Interviewer: The target is a YCII-related domain-containing protein from Micrococcales, with this sequence: MIVVECAFTDHPSRLELRPRHRELLAELKEEGVLVDAGPFPDGTGSICVFSADQERVDEALAADPYFSCEGVRVVAVRQVDALFGT

The starting minibinder is: SEEEVESAIKFLKKLVKDQPEDPSILAKETIISMFHTFLGKAKRNGNDAAYQEFLSMLEAFLAQ

Computed backbone of the complex, before any changes:
């Protein structure tokens, strides 16, 4: 598994891109690339959990302008060995 | 495709820009790995212009 963490700023680009971002995440989930994603309850950031190799994850991040906008900072990308076959 | 290359350039530029001066460790080695993803893809696709752009960006990043 690959876990991606984002931190949010107050720049309006994040909320402007959020509807399309959520559509792209839903496509990745249907494809089996994304396990799940969501913002922290305090609204300061989010986590995306991928079940794909690093190259496919890099492509997914680059393809979504949400991860490149002023309102979103990618602050962590971690490899995790899944205990339950994900 | 030219759109995919442009999106990757924007993404990598943003990752480099968001790096703090005192590295929180994830970002440097992870960013280098991501450069290699797109270098490899450009090479496999025979896209020399994209390959040189990603290489130039990586070299500038490493010189920081």
């Amino acid at each position: 598994m690959i876990v991606v963490e984002c931190a949010f700023t107050d720049h309006p680009s994040r909320l402007e891109l959020r509807p399309r971002h959520r559509e792209l995440l839903a496509e990745l989930k249907e494809e089996g690339v994304l396990v799940d994603a969501g913002p922290f309850p305090d609204g300061t950031g989010s986590i995306c959990v991928f079940s794909a190799d690093q190259e496919r994850v890099d492509e997914a991040l680059a393809a979504d302008p949400y991860f490149s906008c002023e309102g979103v900072r990618v602050v962590a990308v971690r490899q995790v060995d899944a205990l339950f076959g994900t | 495709s030219e759109e995919e290359v442009e999106s990757a350039i924007k993404f990598l530029k943003k990752l480099v820009k968001d790096q703090p001066e005192d590295p929180s460790i994830l970002a440097k080695e992870t960013i280098i790995s991501m450069f290699h993803t797109f270098l490899g893809k450009a090479k496999r696709n025979g896209n020399d212009a994209a390959y040189q752009e990603f290489l130039s960006m990586l070299e500038a990043f490493l010189a920081q």

Designer: All structures and binding outcomes here are computed predictions, not measurements.

Interviewer: The first step changes binder Leu26 to Trp. The leucine, in helix 2, rests against target Val75, Ala76 and Val77. What is the effect on affinity?

Designer: No discernible effect is predicted, so the starting design remains the current lead. Tryptophan keeps target Ala76 and Val77 and trades Val75 for Arg78. There seems to be room for bulk here, but no reward.

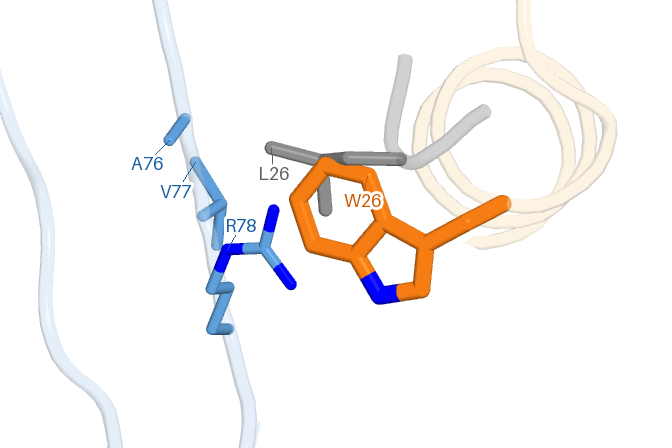
Binder Leu26 to Trp, overlaid on the new pose, with the old side chain gray, the new one orange, and target Ala76, Val77 and Arg78 blue. Here and below, any dashes link polar atoms that lie close in one sampled model; only those that persist from model to model count as bonds in the text.

Interviewer: In helix 1, binder Phe11 contacts target Leu61, Ala62 and Phe67, while binder Asp18 touches target Arg73 and makes a backbone hydrogen bond with it. Do Phe11 to Leu and Asp18 to Glu strengthen binding?

Designer: No, predicted binding gets far weaker. The variant has no reliable placement on the target, so contacts cannot show which replacement is responsible.

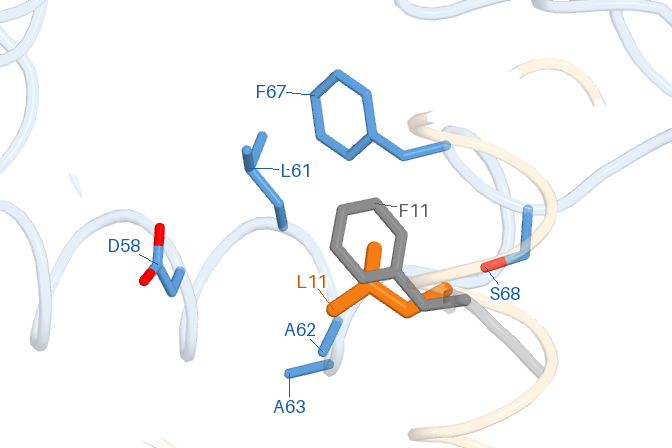
Binder Phe11 to Leu, laid onto the earlier pose near target Leu61, Ala62 and Phe67.

Interviewer: How does Phe11 to Leu alone, at that same patch, compare with the current lead?

Designer: It falls short in the prediction, though less severely, suggesting that Glu18 adds to the pair's loss. Leucine still reaches target Leu61, Ala62 and Phe67, but probably fills this hydrophobic patch less completely than the aromatic ring.

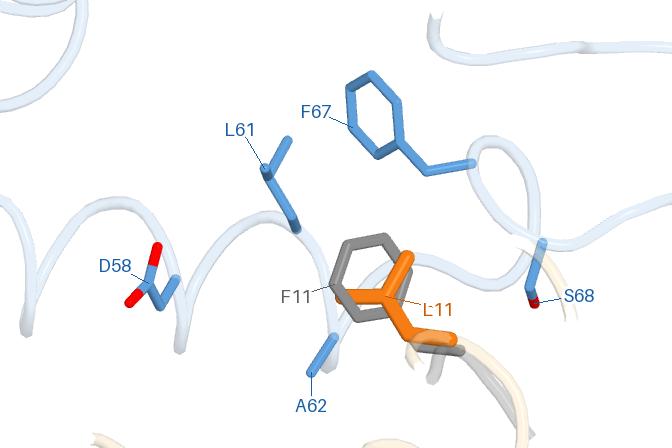
Binder Phe11 to Leu beside target Leu61, Ala62 and Phe67.

Interviewer: Binder Lys14, in helix 1, lies against target Ser68 and hydrogen-bonds to the backbone of Cys69 and Val72. If built, would Lys14 to Ile beat the current lead?

Designer: Probably not; it is expected to fall far short. Isoleucine keeps only target Ser68, and binder Lys17 and Asp18 lose their salt bridge to target Glu70 and packing against target Arg73, respectively. Lysine's amine likely anchors this region through backbone carbonyls, which a hydrocarbon side chain cannot do.

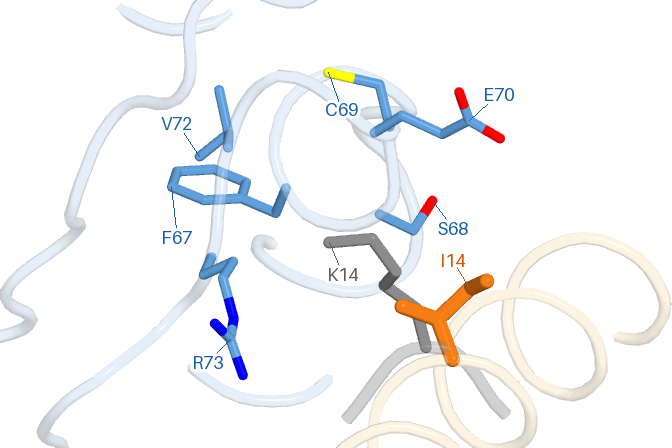
Binder Lys14 to Ile beside target Ser68, Cys69 and Val72.

Interviewer: Evaluate Asp18 to Asn with Thr37 to Ser. Binder Asp18 meets target Arg73, while binder Thr37, in helix 2, touches target Glu55 and Asp58, hydrogen-bonding to the latter.

Designer: Predicted affinity drops sharply, and no dependable bound arrangement emerges. The replacements look conservative, but one removes a charge beside an arginine and the other a methyl group at the interface. Either could matter.

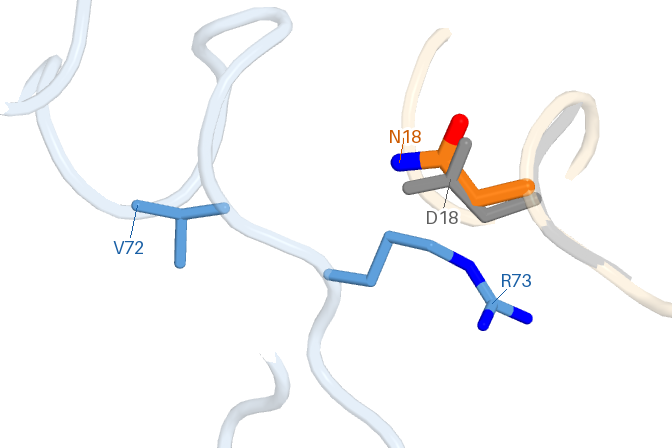
Binder Asp18 to Asn, laid onto the earlier pose near target Val72 and Arg73.

Interviewer: Binder Ile25, in helix 2, has no lasting contact with the target. Does Ile25 to Phe strengthen the hold?

Designer: Yes, it strengthens predicted binding, and this variant becomes the current lead. Phenylalanine reaches target Val75, so the longer side chain plausibly covers hydrophobic surface that isoleucine misses.

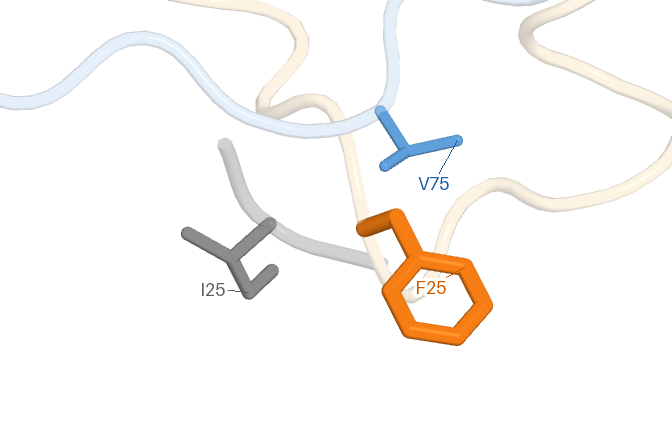
Binder Ile25 to Phe, overlaid on the new pose beside target Val75.

Interviewer: Binder Ser7, in helix 1, grazes target Ala62, and binder Met34, in helix 2, sits against target Asp58 and Val77. How does Ser7 to Ala plus Met34 to Ala compare with the current lead?

Designer: It is predicted to fall far short. Ala7 still grazes target Ala62, but Ala34 only brushes target Asp58 and loses Val77. Contacts with target Phe67, Val75 and Ala76 also disappear. A gap left by methionine could loosen the interface, though this step cannot separate the replacements.

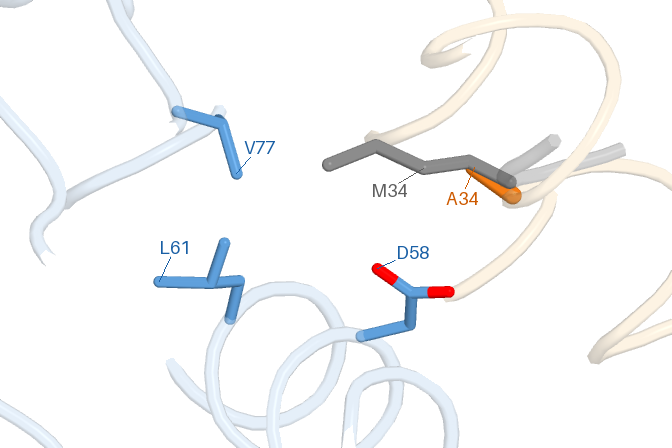
Binder Met34 to Ala beside target Asp58, Leu61 and Val77.

Interviewer: Would Lys14 to Met beat the current lead, given the lysine's contacts with target Ser68, Cys69 and Val72?

Designer: Probably not; modelled binding is weaker. Methionine touches target Ser68 and Glu70, but both backbone hydrogen bonds go, and binder Leu15 leaves target Val74. A long, flexible chain apparently cannot substitute for the amine.

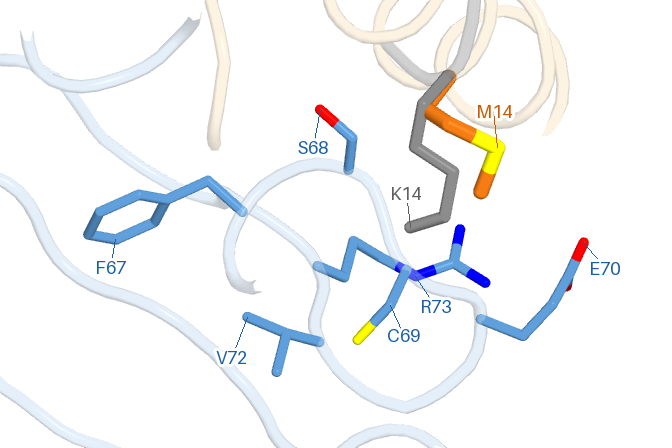
Binder Lys14 to Met beside target Ser68, Cys69, Glu70 and Val72.

Interviewer: Evaluate Lys14 to Tyr with Phe25 to Thr, replacing that same backbone-bonded lysine and the ring on target Val75.

Designer: Computed affinity decreases greatly. Tyr14 touches target Ser68, Cys69 and Glu70, bonding to the backbone of Cys69 but not Val72. Thr25 merely skims target Arg73. Binder Asp22 and Ser24 gain polar contacts with that arginine, while packing on target Phe67, Val74 and Val77 is reduced. The gains seem not to repay the losses, and either replacement may contribute.

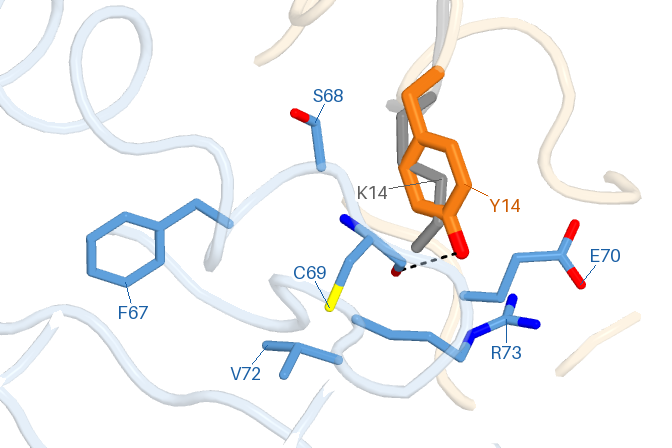
Binder Lys14 to Tyr beside target Ser68, Cys69, Glu70 and Val72.

Interviewer: Binder Phe25 touches target Val75, and binder Lys41, in helix 2, forms a salt bridge with target Glu59. Do Phe25 to Trp and Lys41 to Gln strengthen binding?

Designer: No, predicted binding gets much weaker, with no trustworthy pose. Glutamine lacks the charge for a salt bridge and tryptophan needs more room, but the cause remains unresolved.

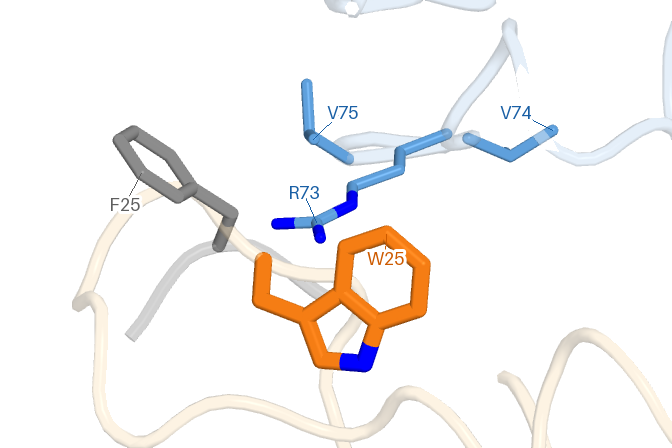
Binder Phe25 to Trp, laid onto the earlier pose near target Arg73, Val74 and Val75.

Interviewer: Binder Glu21, in a loop, brushes target Arg73. Binder Leu26 contacts target Val75, Ala76 and Val77, with a backbone-to-backbone hydrogen bond to Val75. How does Glu21 to Met plus Leu26 to Met compare?

Designer: It falls far below the current lead in predicted affinity. Its placement is too uncertain for contacts to explain why.

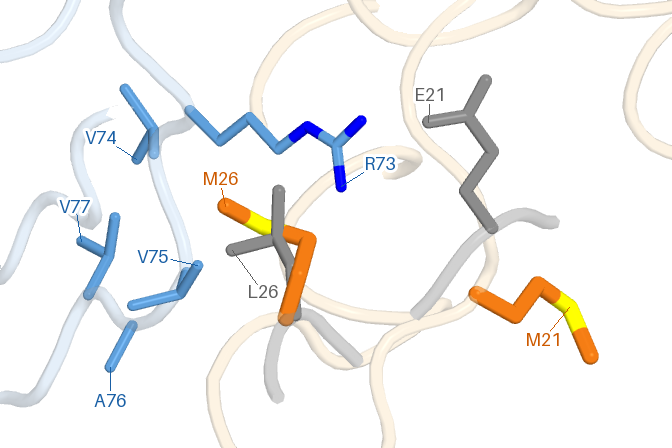
Binder Leu26 to Met and Glu21 to Met, laid onto the earlier pose along target Arg73 through Val77.

Interviewer: Would Ser7 to Ala alone, where serine grazes target Ala62, beat the current lead?

Designer: Probably not; they are predicted to be about even, so serine stays. Alanine makes the same glancing contact. This points to Met34 to Ala as the likely source of the large loss when the two are paired.

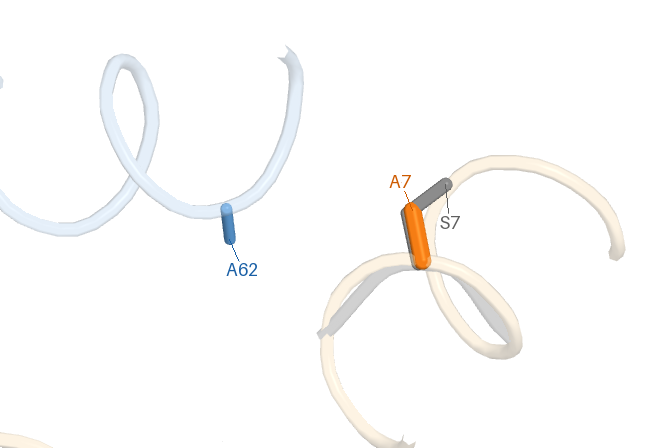
Binder Ser7 to Ala beside target Ala62.

Interviewer: Evaluate Leu26 to Ala with Asn45 to Asp. The leucine lies along target Val75 through Val77, while the asparagine, also in helix 2, has no persistent target contact.

Designer: Predicted affinity increases, and both replacements join Phe25 in the current lead. Neither new residue steadily touches the target. Binder Lys14 gains contact with target Glu70, but binder Phe25 leaves target Val75 and binder Lys41 loses its salt bridge. The contacts do not explain the gain, and neither replacement can take sole credit.

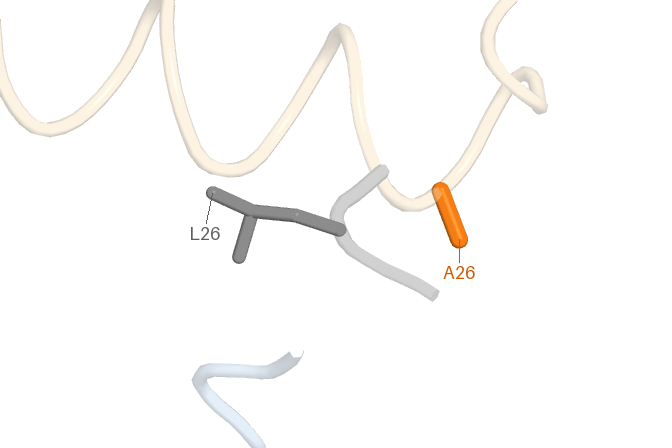
Binder Leu26 to Ala, overlaid on the new pose, with no target residue close enough to draw.

Interviewer: Binder Lys41 now only brushes target Glu59. Does Lys41 to Glu strengthen the hold?

Designer: No, modelled binding gets weaker. The new glutamate sits against target Glu59, and the two negative charges probably repel. Even a marginal contact can be sensitive to charge.

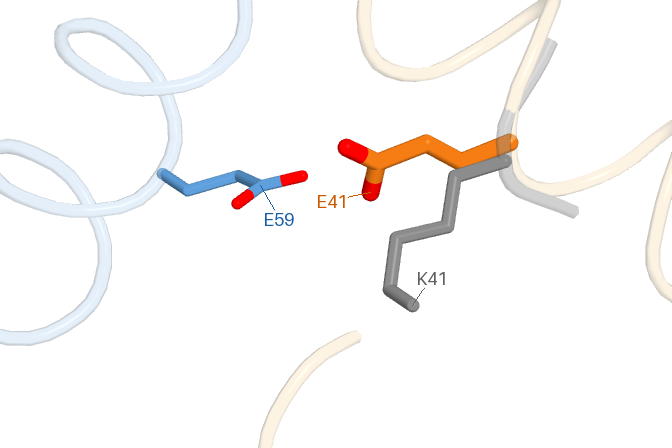
Binder Lys41 to Glu beside target Glu59.

Interviewer: Binder Lys14 touches target Ser68 and Glu70 while keeping its backbone bonds. Binder Phe38, in helix 2, covers target Asp58, Glu59 and Ala62. How does Lys14 to His plus Phe38 to Tyr compare?

Designer: It is predicted to fall far short of the current lead, without a reliable pose. Histidine may lack lysine's reach, and tyrosine's hydroxyl may fit poorly, but their effects cannot be separated.

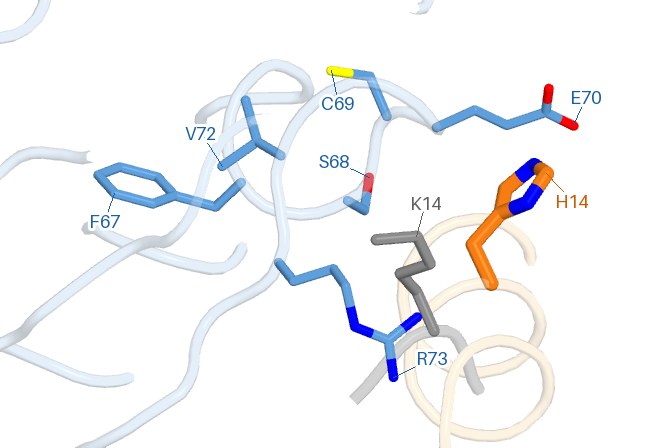
Binder Lys14 to His, laid onto the earlier pose near target Ser68, Cys69, Glu70 and Val72.

Interviewer: Would Lys14 to Tyr alone beat the current lead, whose lysine bonds to target Cys69 and Val72?

Designer: Probably not; expected binding is far weaker. Tyrosine lies against target Ser68, Cys69 and Glu70 but makes neither hydrogen bond, and binder Lys17 loses its salt bridge to target Glu70. Extra packing seems a poor exchange for these polar interactions.

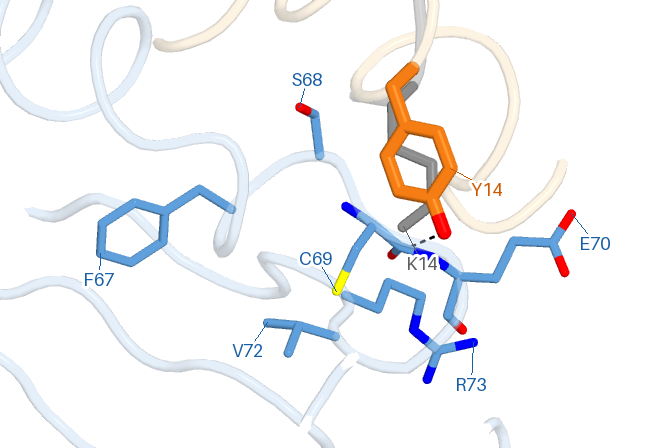
Binder Lys14 to Tyr near target Ser68, Cys69, Glu70 and Val72.

Interviewer: Evaluate Ile32 to Val, at a helix 2 position with no regular target contact.

Designer: There is no discernible effect on computed affinity, so isoleucine stays. Valine makes no steady contact either, and this small trim away from the interface appears tolerated.

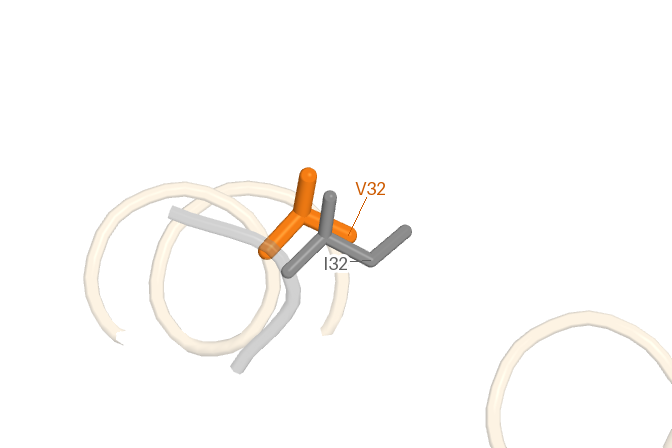
Binder Ile32 to Val, with no target residue close enough to draw.

Interviewer: Does Phe11 to Tyr strengthen binding where the ring meets target Leu61, Ala62 and Phe67?

Designer: No, predicted binding gets weaker. Tyrosine keeps those partners and adds target Ser68. The likely cost is placing a hydroxyl, which prefers water or a hydrogen-bond partner, against a hydrophobic patch.

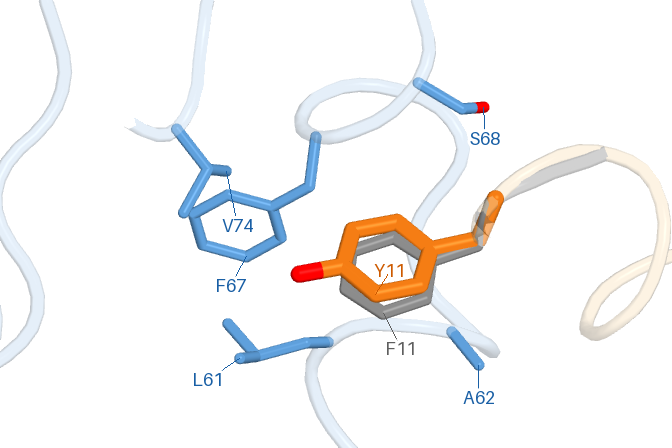
Binder Phe11 to Tyr beside target Leu61, Ala62, Phe67 and Ser68.

Interviewer: In helix 1, binder Ala8 skims target Ala62, and binder Asp18 rests on target Arg73. How does Ala8 to Val plus Asp18 to Glu compare with the current lead?

Designer: It falls far short in the prediction. Val8 settles against target Ala62, and Glu18 adds a backbone hydrogen bond with target Arg73. Further contacts appear with target Cys69, Val75 and Arg78, but binder Lys14 and Lys17 both let go of target Glu70, which may outweigh them. Glu18 features in two poorly faring pairs, though it is never isolated.

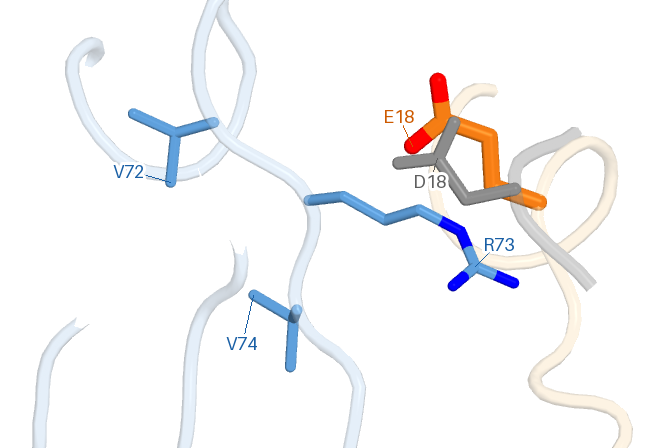
Binder Asp18 to Glu beside target Val72, Arg73 and Val74.

Interviewer: Which design comes out best overall?

Designer: The one carrying Ile25 to Phe, Leu26 to Ala and Asn45 to Asp. It is predicted to bind better than the start, with a confidently modelled interface. Its sequence is: SEEEVESAIKFLKKLVKDQPEDPSFAAKETIISMFHTFLGKAKRDGNDAAYQEFLSMLEAFLAQ

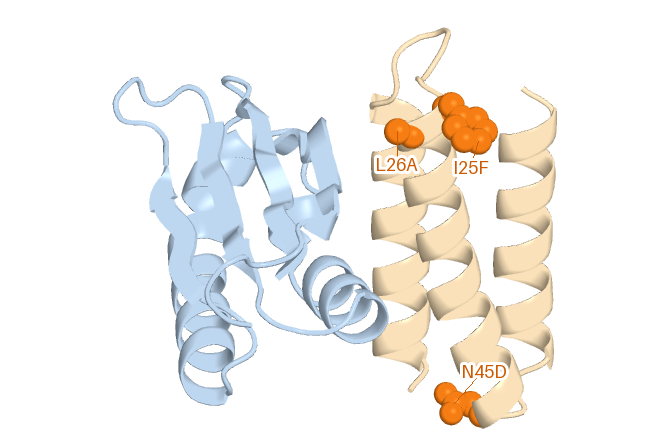
The final complex, with the target pale blue, the binder pale orange and side chains that differ from the start as orange spheres.

Interviewer: What does this target want from a binder?

Designer: On binder helix 1, the predictions favor phenylalanine at position 11 against target Leu61, Ala62 and Phe67, over smaller leucine or more polar tyrosine. They favor lysine at 14, whose amine can reach the backbone of target Cys69 and Val72; every variant without it fares worse. Alongside, binder Leu15 covers target Val74, binder Lys17 pairs with target Glu70, and binder Asp18 meets target Arg73, where aspartate looks the safer choice.

On helix 2, they favor a long hydrophobic side chain like Met34 against target Asp58 and Val77. Binder Thr30 also touches target Val77, binder Thr37 hydrogen-bonds to target Asp58, and binder Phe38 covers target Asp58, Glu59 and Ala62, though none of these is changed alone. Position 26 need not be large, and small changes at 7 and 32 matter little. The predictions argue against hollowing out position 34, putting a negative charge at 41 beside target Glu59, or trading Lys14's hydrogen bonds for extra packing.